Q: The target is a membrane targeting/translocation system protein from Methanosarcinaceae: MPYPIIDSHCHLDFPKFNPDREEAIHRARKAGVVGMVNSGISLKGNRMSLELAEKNEDIHASLGLSPDIGRGGTDDVINSILSQIEDNAGKAVAIGEAGLDFQDCKTNEERERQTASFKKVIELAKDLEKPLVVHARMAEAEVLELVRNVDTVIYHCYSGSPETMQEIVDAGYYISLATLVCFSEHHQALAAEVPPENLLLETDSPFLSPRKGRNEPAYIVDSIPVVAQLKEMKPAEIARTVTGNARRIFKI

The starting nanobody is: QVQLVESGGGMVQPGGSLRLSCAASGFTLNDYFMSWVRRAPGKGPEWVSTILDRRGFTYYADSVKGRFTISRDNAKNTLYLQMNSLKPEDTALYYCARPEGFEGLKTGLYHWGQGTQVTVSS

Computed backbone of the complex, before any changes:
């Protein structure tokens, strides 16, 4: 029997799903996916995420502002996204994806712009009392310093050091591991160390496919036995734990 | 259609450096796993390095770790391999390749470029 599981972070709104979005959703349901948190990153993506959630009881919207837009977008675009998030927060389970990606910043000015826009998203998440889903790349510790006064923080697709992961966990925050855990030794080491109470699972689909071709929410099931083996726990226990964590965090 | 064109190969002395380039067309490079594979004289293909789609995580064969760096420039749709501290054992025809997800990495199902020759000798 399939294990009930929530995909805590996916991008079903992305163009790679245009040919078969509905079929991908149906395959996820058949595989045992009982919830999908779809993370918007832009005006269009946030609107599509809200539309998916309205049409599907098991799809939930997160409303975000990508680090890329925060780095390079105009103030008008950034402010429009912030207004969209504020105006639609009642329909969302989380604020995010937002954060810092210093791998893509070429100058201190770009880092400062990205940080300034991220701080605005942090303030919205605090004011709206919503979980904050963060992107952190080459900036995991910097993000932690910025978010310390937010009640609930999820590091989506965490890929940093085990040491920084422990600091995140010590702050009471959460680590979401993508399907990278199926083939990445680094992410397998993180999976072995992270406490189950602080763990979520995700696909980050359409990216990071553990199978041939495009990733999709159904493929989250490939992570369950891998994480179970690494943690020396039963697959059903892992699925139950991470699903319970997601339900509590996102109130779904 | 999908095209991969490698360049930047040449002759270099041991300890030297080269930077290989791979111009991709017909697809957005950032949306796919991308790999470098090499074929030494008289040998089969040997995986060198992979960069994952969008997130940019990198993986290396043990023989090149610490010496080679895979990267990409998404604005130019171009993949790179920076090769430092080159050894005679690195002499090979180097191919840019696009595997089919993680399964393609395991099975070697790649879309291939034409290759660029790297020769490391005194």

How does it sit?

A: All structures and outcomes here are computed predictions, with nothing measured in an assay. Numbering is sequential along each chain. Binder F33, L52 and F102 cover a hydrophobic patch formed by target F183, L208 and P210. In CDR2, R55 forms a salt bridge with target D204, and F57 rests against target R137, S159, L180 and H187. CDR1 reaches target K16, while CDR3 lies along target S209 to K212. Each design is compared with its parent, the best so far.

Q: Would you expect Y32R, F57L and E103I to destabilise the complex?

A: Yes, it is likely destabilised. In the parent, Y32 grazes target K16, F57 lays a ring against target R137 and H187, and E103 meets target R211 and K212. Losing the ring or adding net positive charge near basic residues could hurt, but no reliable pose emerges to show which.

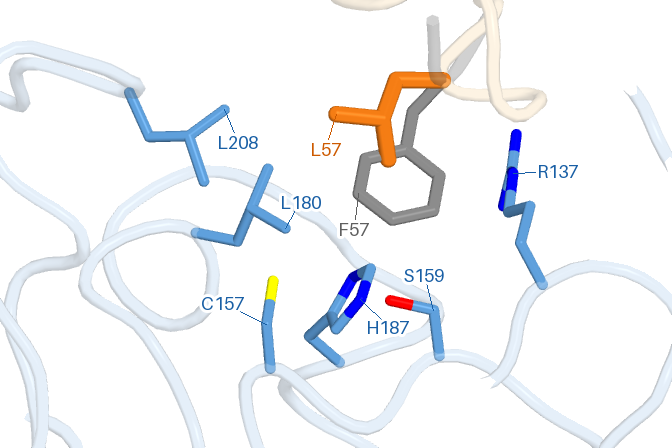
F57L laid onto the parent's pose, with the old side chain gray, the new one orange, and target residues including R137, L180 and H187 blue. Throughout, dashed lines are the polar contacts of just the one model drawn; only those that persist from model to model count as bonds in the text.

Q: Should I prioritize E100L with L109D when choosing binders to make?

A: No, deprioritize it; predicted binding falls. E100 lies against target K212, while L109 has no consistent contact. The design cannot be placed confidently, so neither swap can be singled out.

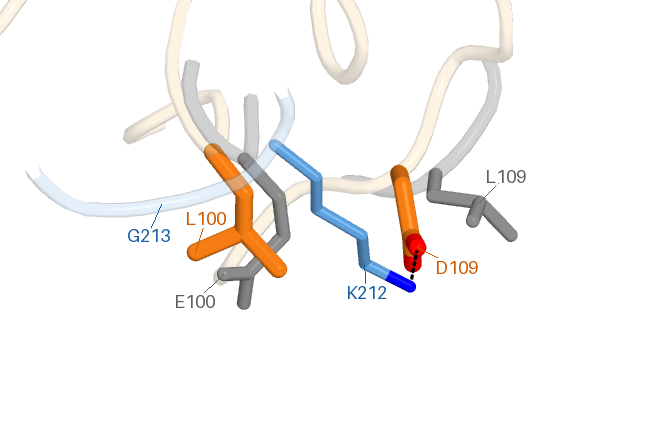
E100L and L109D beside target K212 and G213.

Q: How would binding shift with L29I and F57I?

A: It would probably not shift, so the parent stays. Binder position 29 makes no steady contact either way. I57 keeps target L180 but gives up R137, S159 and H187, and the contacts don't explain why that is tolerated.

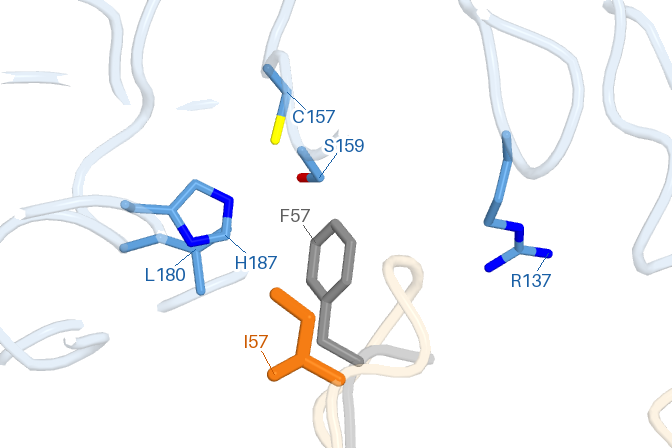
F57I among target R137, S159, L180 and H187.

Q: With F33K and Y59H, would you call the binder stronger or weaker?

A: Weaker, by prediction, with an uncertain pose. F33 covers target F183 and L208, and Y59 touches target S184. A charged lysine plausibly suits that greasy patch poorly, though the histidine may contribute.

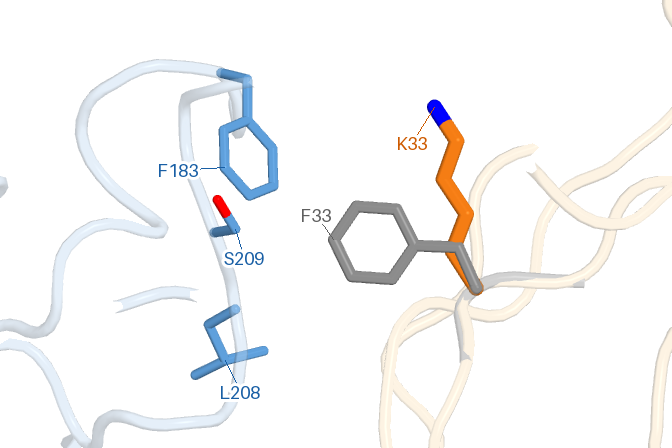
F33K laid onto the parent's pose near target F183 and L208.

Q: Would D31E, R55G and L109D destabilise the complex?

A: No, it is likely stabilised, and this becomes the parent. E31 keeps the backbone hydrogen bond to target K16, and D109 brushes target K212. Removing R55 sacrifices hydrogen bonds to target H135 and H156 and the bridge to D204. However, the G55 backbone bonds to target R137, and binder R54 now pairs with target D204 and touches L208. Glycine may let its neighbour take over the acidic site, although no swap is isolated.

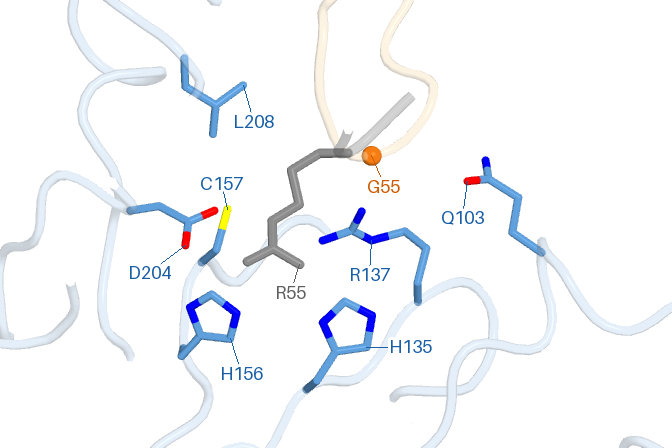
R55G near target H135, R137, H156 and D204.

Q: Does a design with E100D, G101N and E103K deserve priority?

A: No; predicted binding falls sharply. The parent's E100 and E103 lie against target K212, and G101 skims the same loop. The new pose is unresolved, but lysine could be repelled by target R211 and K212, and asparagine could crowd the loop.

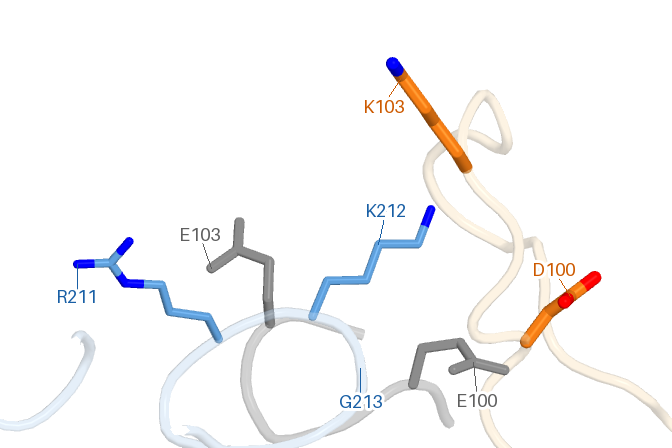
E103K and E100D laid onto the parent's pose by target R211, K212 and G213.

Q: How would binding respond to R54K and Y59N?

A: It would likely weaken greatly. R54 bridges to target E97 and D204, while Y59 lightly touches target L180 and S184. Lysine keeps the charge and asparagine removes a ring, but without a dependable pose the cause stays open.

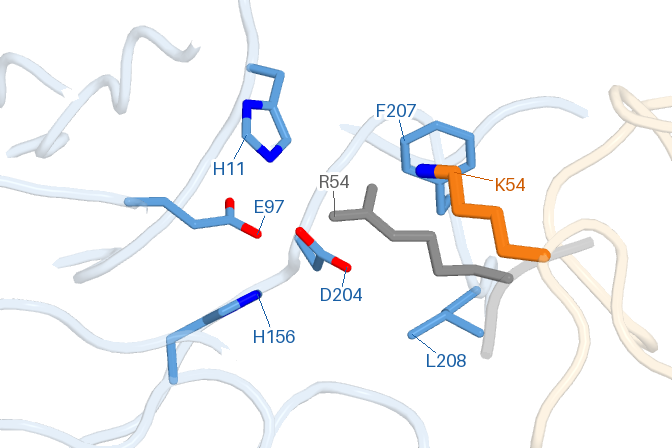
R54K laid onto the parent's pose near target E97, D204 and F207.

Q: Would E100Y with E103S make a stronger or weaker binder?

A: Much weaker, in the prediction, and with no clear placement. Both glutamates sit against the target's basic R211 and K212 stretch, so removing them together may cost electrostatic attraction.

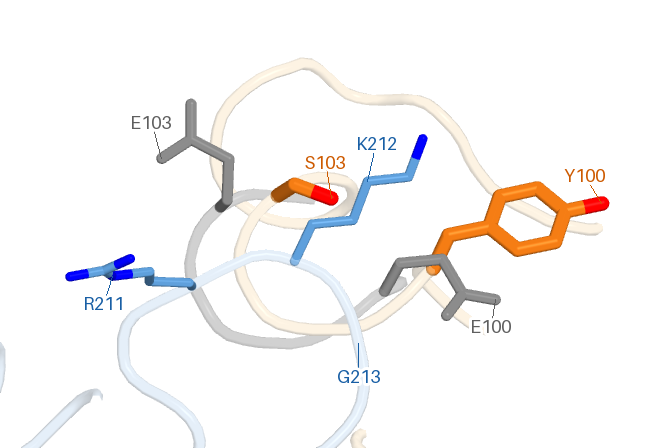
E100Y and E103S laid onto the parent's pose by target R211 and K212.

Q: Would you expect R54K with G104A to destabilise the complex?

A: No, it is likely stabilised, and both swaps carry forward. K54 loses the bridge to target E97 but keeps D204, F207 and L208. Binder position 104 has no steady contact before or after. Y59 gains target F183, and F102 gains target L180 and L208, while E100 and E103 ease off target K212. Since lysine is acceptable here, Y59N becomes the likelier cause of the earlier loss, unless A104 compensates.

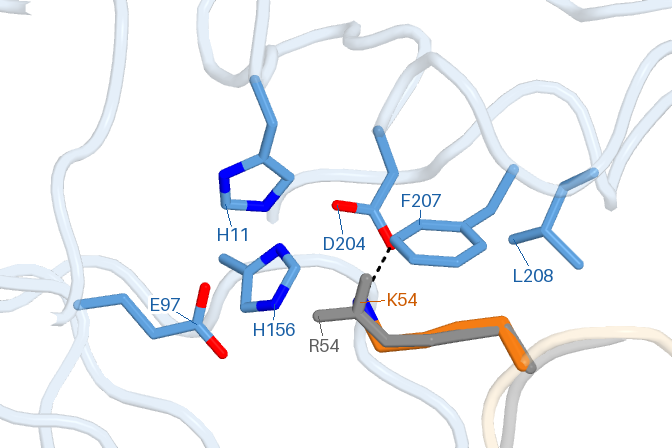
R54K among target E97, D204, F207 and L208.

Q: Should I prioritize D53E with F102L?

A: No; binding is expected to fall steeply. D53 hydrogen-bonds to the backbone of target L208, and F102 spreads across target L180, F183 and L208 to P210. A longer acid might misalign that bond, and leucine offers less surface, but the pose is too uncertain to tell.

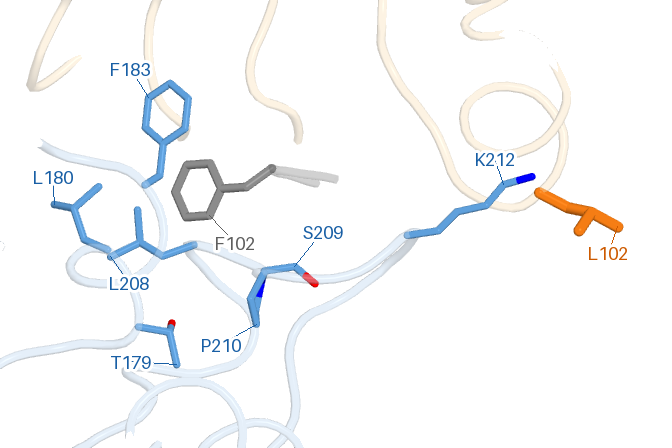
F102L laid onto the parent's pose near target F183, L208 and P210.

Q: How would binding shift with E31D and F57I?

A: It would likely weaken a great deal, leaving no trustworthy pose. E31 contacts target K16, and F57 covers target R137, S159 and L180. D31 and I57 are tolerated together in an earlier design, so their cost seems to depend on the surrounding sequence, perhaps on whether R55 is present.

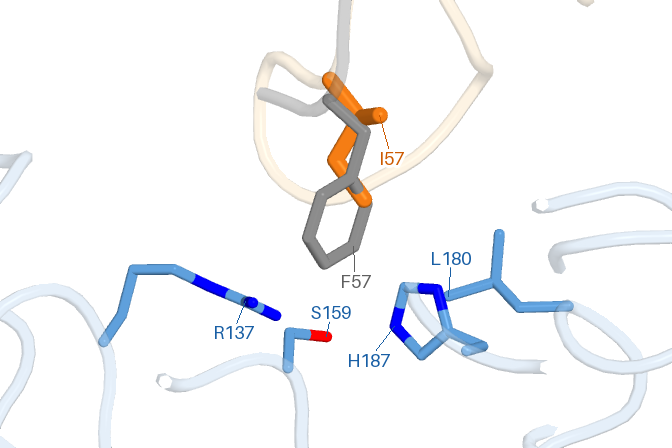
F57I beside target R137, S159, L180 and H187.

Q: With P99A and E100L, is the binder stronger or weaker?

A: Much stronger, as modelled, making this the parent. E100 only grazes the target loop, whereas L100 packs against target G213 and R214 and makes a backbone-to-backbone hydrogen bond with G213. F102 adds another with target R211, and E103 and D109 settle against target K212, although the recent packing gains of Y59 and F102 disappear.

Binder position 99 has no steady contact either way, so removing proline may free CDR3 to align. E100L also appears in a design predicted to be weaker, which suggests leucine needs the appropriate setting.

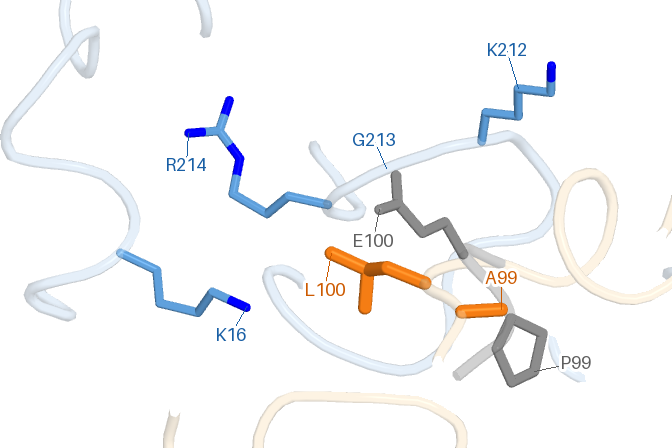
E100L and P99A near target K212, G213 and R214.

Q: Would D53W and G55W destabilise the complex?

A: Yes, likely severely. W55 adds packing against target H135, C157 and L208, but W53 lacks the aspartate's hydrogen bond to target L208. Binder K54 loses target D204 and F207, and E31 trades its backbone bond to target K16 for a salt bridge. The bulky rings seem to displace polar anchors worth more than the added surface.

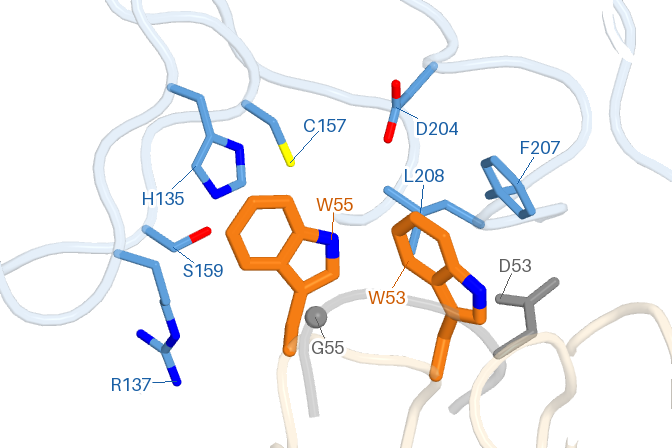
G55W and D53W among target H135, R137, D204 and L208.

Q: Should D53M, F57W and G101L go high on my list?

A: No; predicted binding drops heavily, with no settled pose. Methionine cannot reproduce D53's bond to target L208. Tryptophan may overfill F57's site by target L180, and leucine may clash where G101 skims target S209, R211 and G213. Any of these could be responsible.

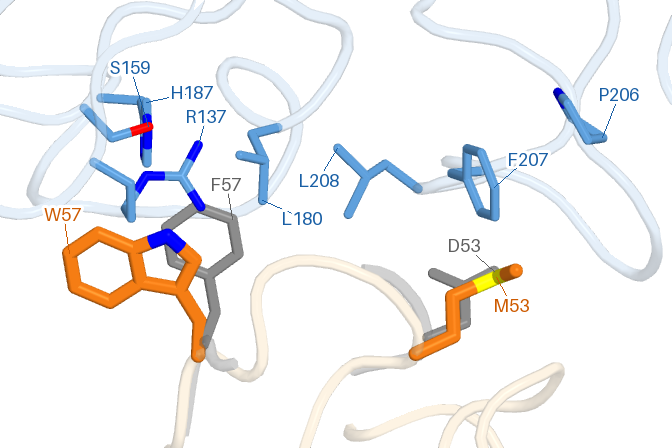
F57W and D53M laid onto the parent's pose near target R137, L180, F207 and L208.

Q: What would F57L and F102L do to binding?

A: It would likely weaken substantially. L57 retains only target L180. L102 still touches target F183 and P210 and bonds to S209, but loses the backbone bond to target R211. Binder D109 also stops packing against target K212, while E31 gains a salt bridge to target K16. The flat rings probably seat these loops better, though their separate shares are unknown.

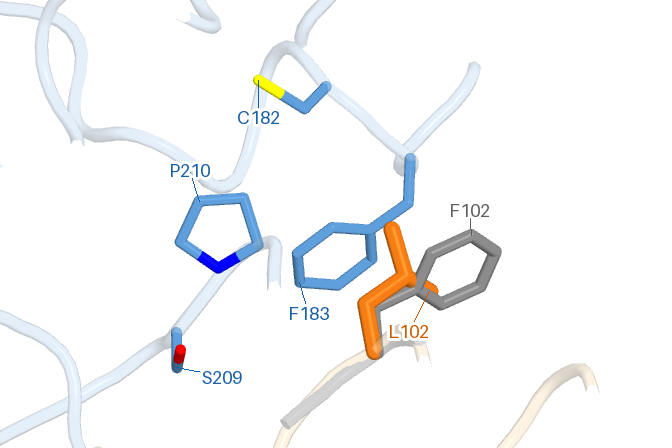
F102L beside target F183, S209 and P210.

Q: Would you call a design with L52N and G56D stronger or weaker?

A: Far weaker, by prediction. L52 rests on target F183 and L208, and G56 just reaches target Q103. No convincing pose results, but asparagine would put a polar group on a hydrophobic patch, and replacing glycine might strain CDR2.

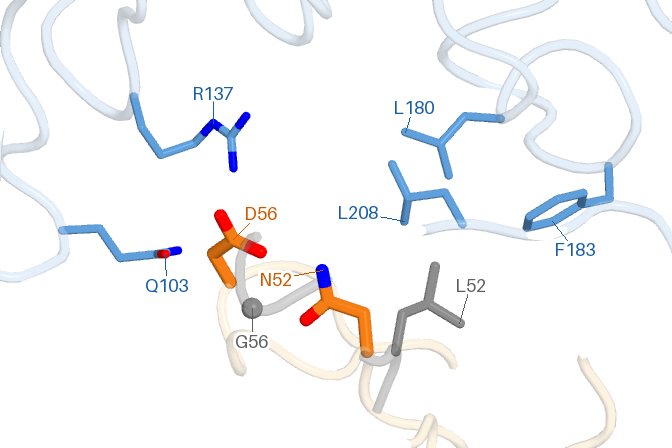
L52N and G56D laid onto the parent's pose near target Q103, F183 and L208.

Q: Which design is best overall?

A: The one carrying D31E, R54K, R55G, P99A, E100L, G104A and L109D. It is predicted to bind far better than the start, with a confidently modelled interface.

Its sequence is: QVQLVESGGGMVQPGGSLRLSCAASGFTLNEYFMSWVRRAPGKGPEWVSTILDKGGFTYYADSVKGRFTISRDNAKNTLYLQMNSLKPEDTALYYCARALGFEALKTGDYHWGQGTQVTVSS

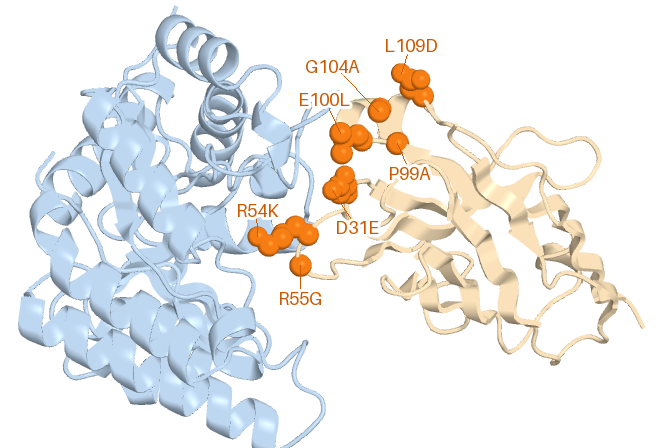
The whole final complex, with the target pale blue, the binder pale orange and side chains that differ from the start as orange spheres.

Q: What does this target want from a binder?

A: The predictions favor hydrophobic cover for target F183, L208 and P210, supplied by binder F33, L52 and F102, with phenylalanine at 57 against target R137, L180 and H187. In CDR2, they favor aspartate at 53 for the backbone of target L208, a positive residue at 54 for target D204, and glycine at 55. In CDR3, they favor A99 with L100, backbone bonds to target S209, R211 and G213, and acids at 103 and 109 beside target K212.

They disfavor polar replacements at binder 33 and 52, bulk at 53, 55 and 101, loss of the rings at 57, 59 and 102, and removal of the acid at 103. These preferences all come from combined swaps, so each is an inference that may change with the surrounding sequence.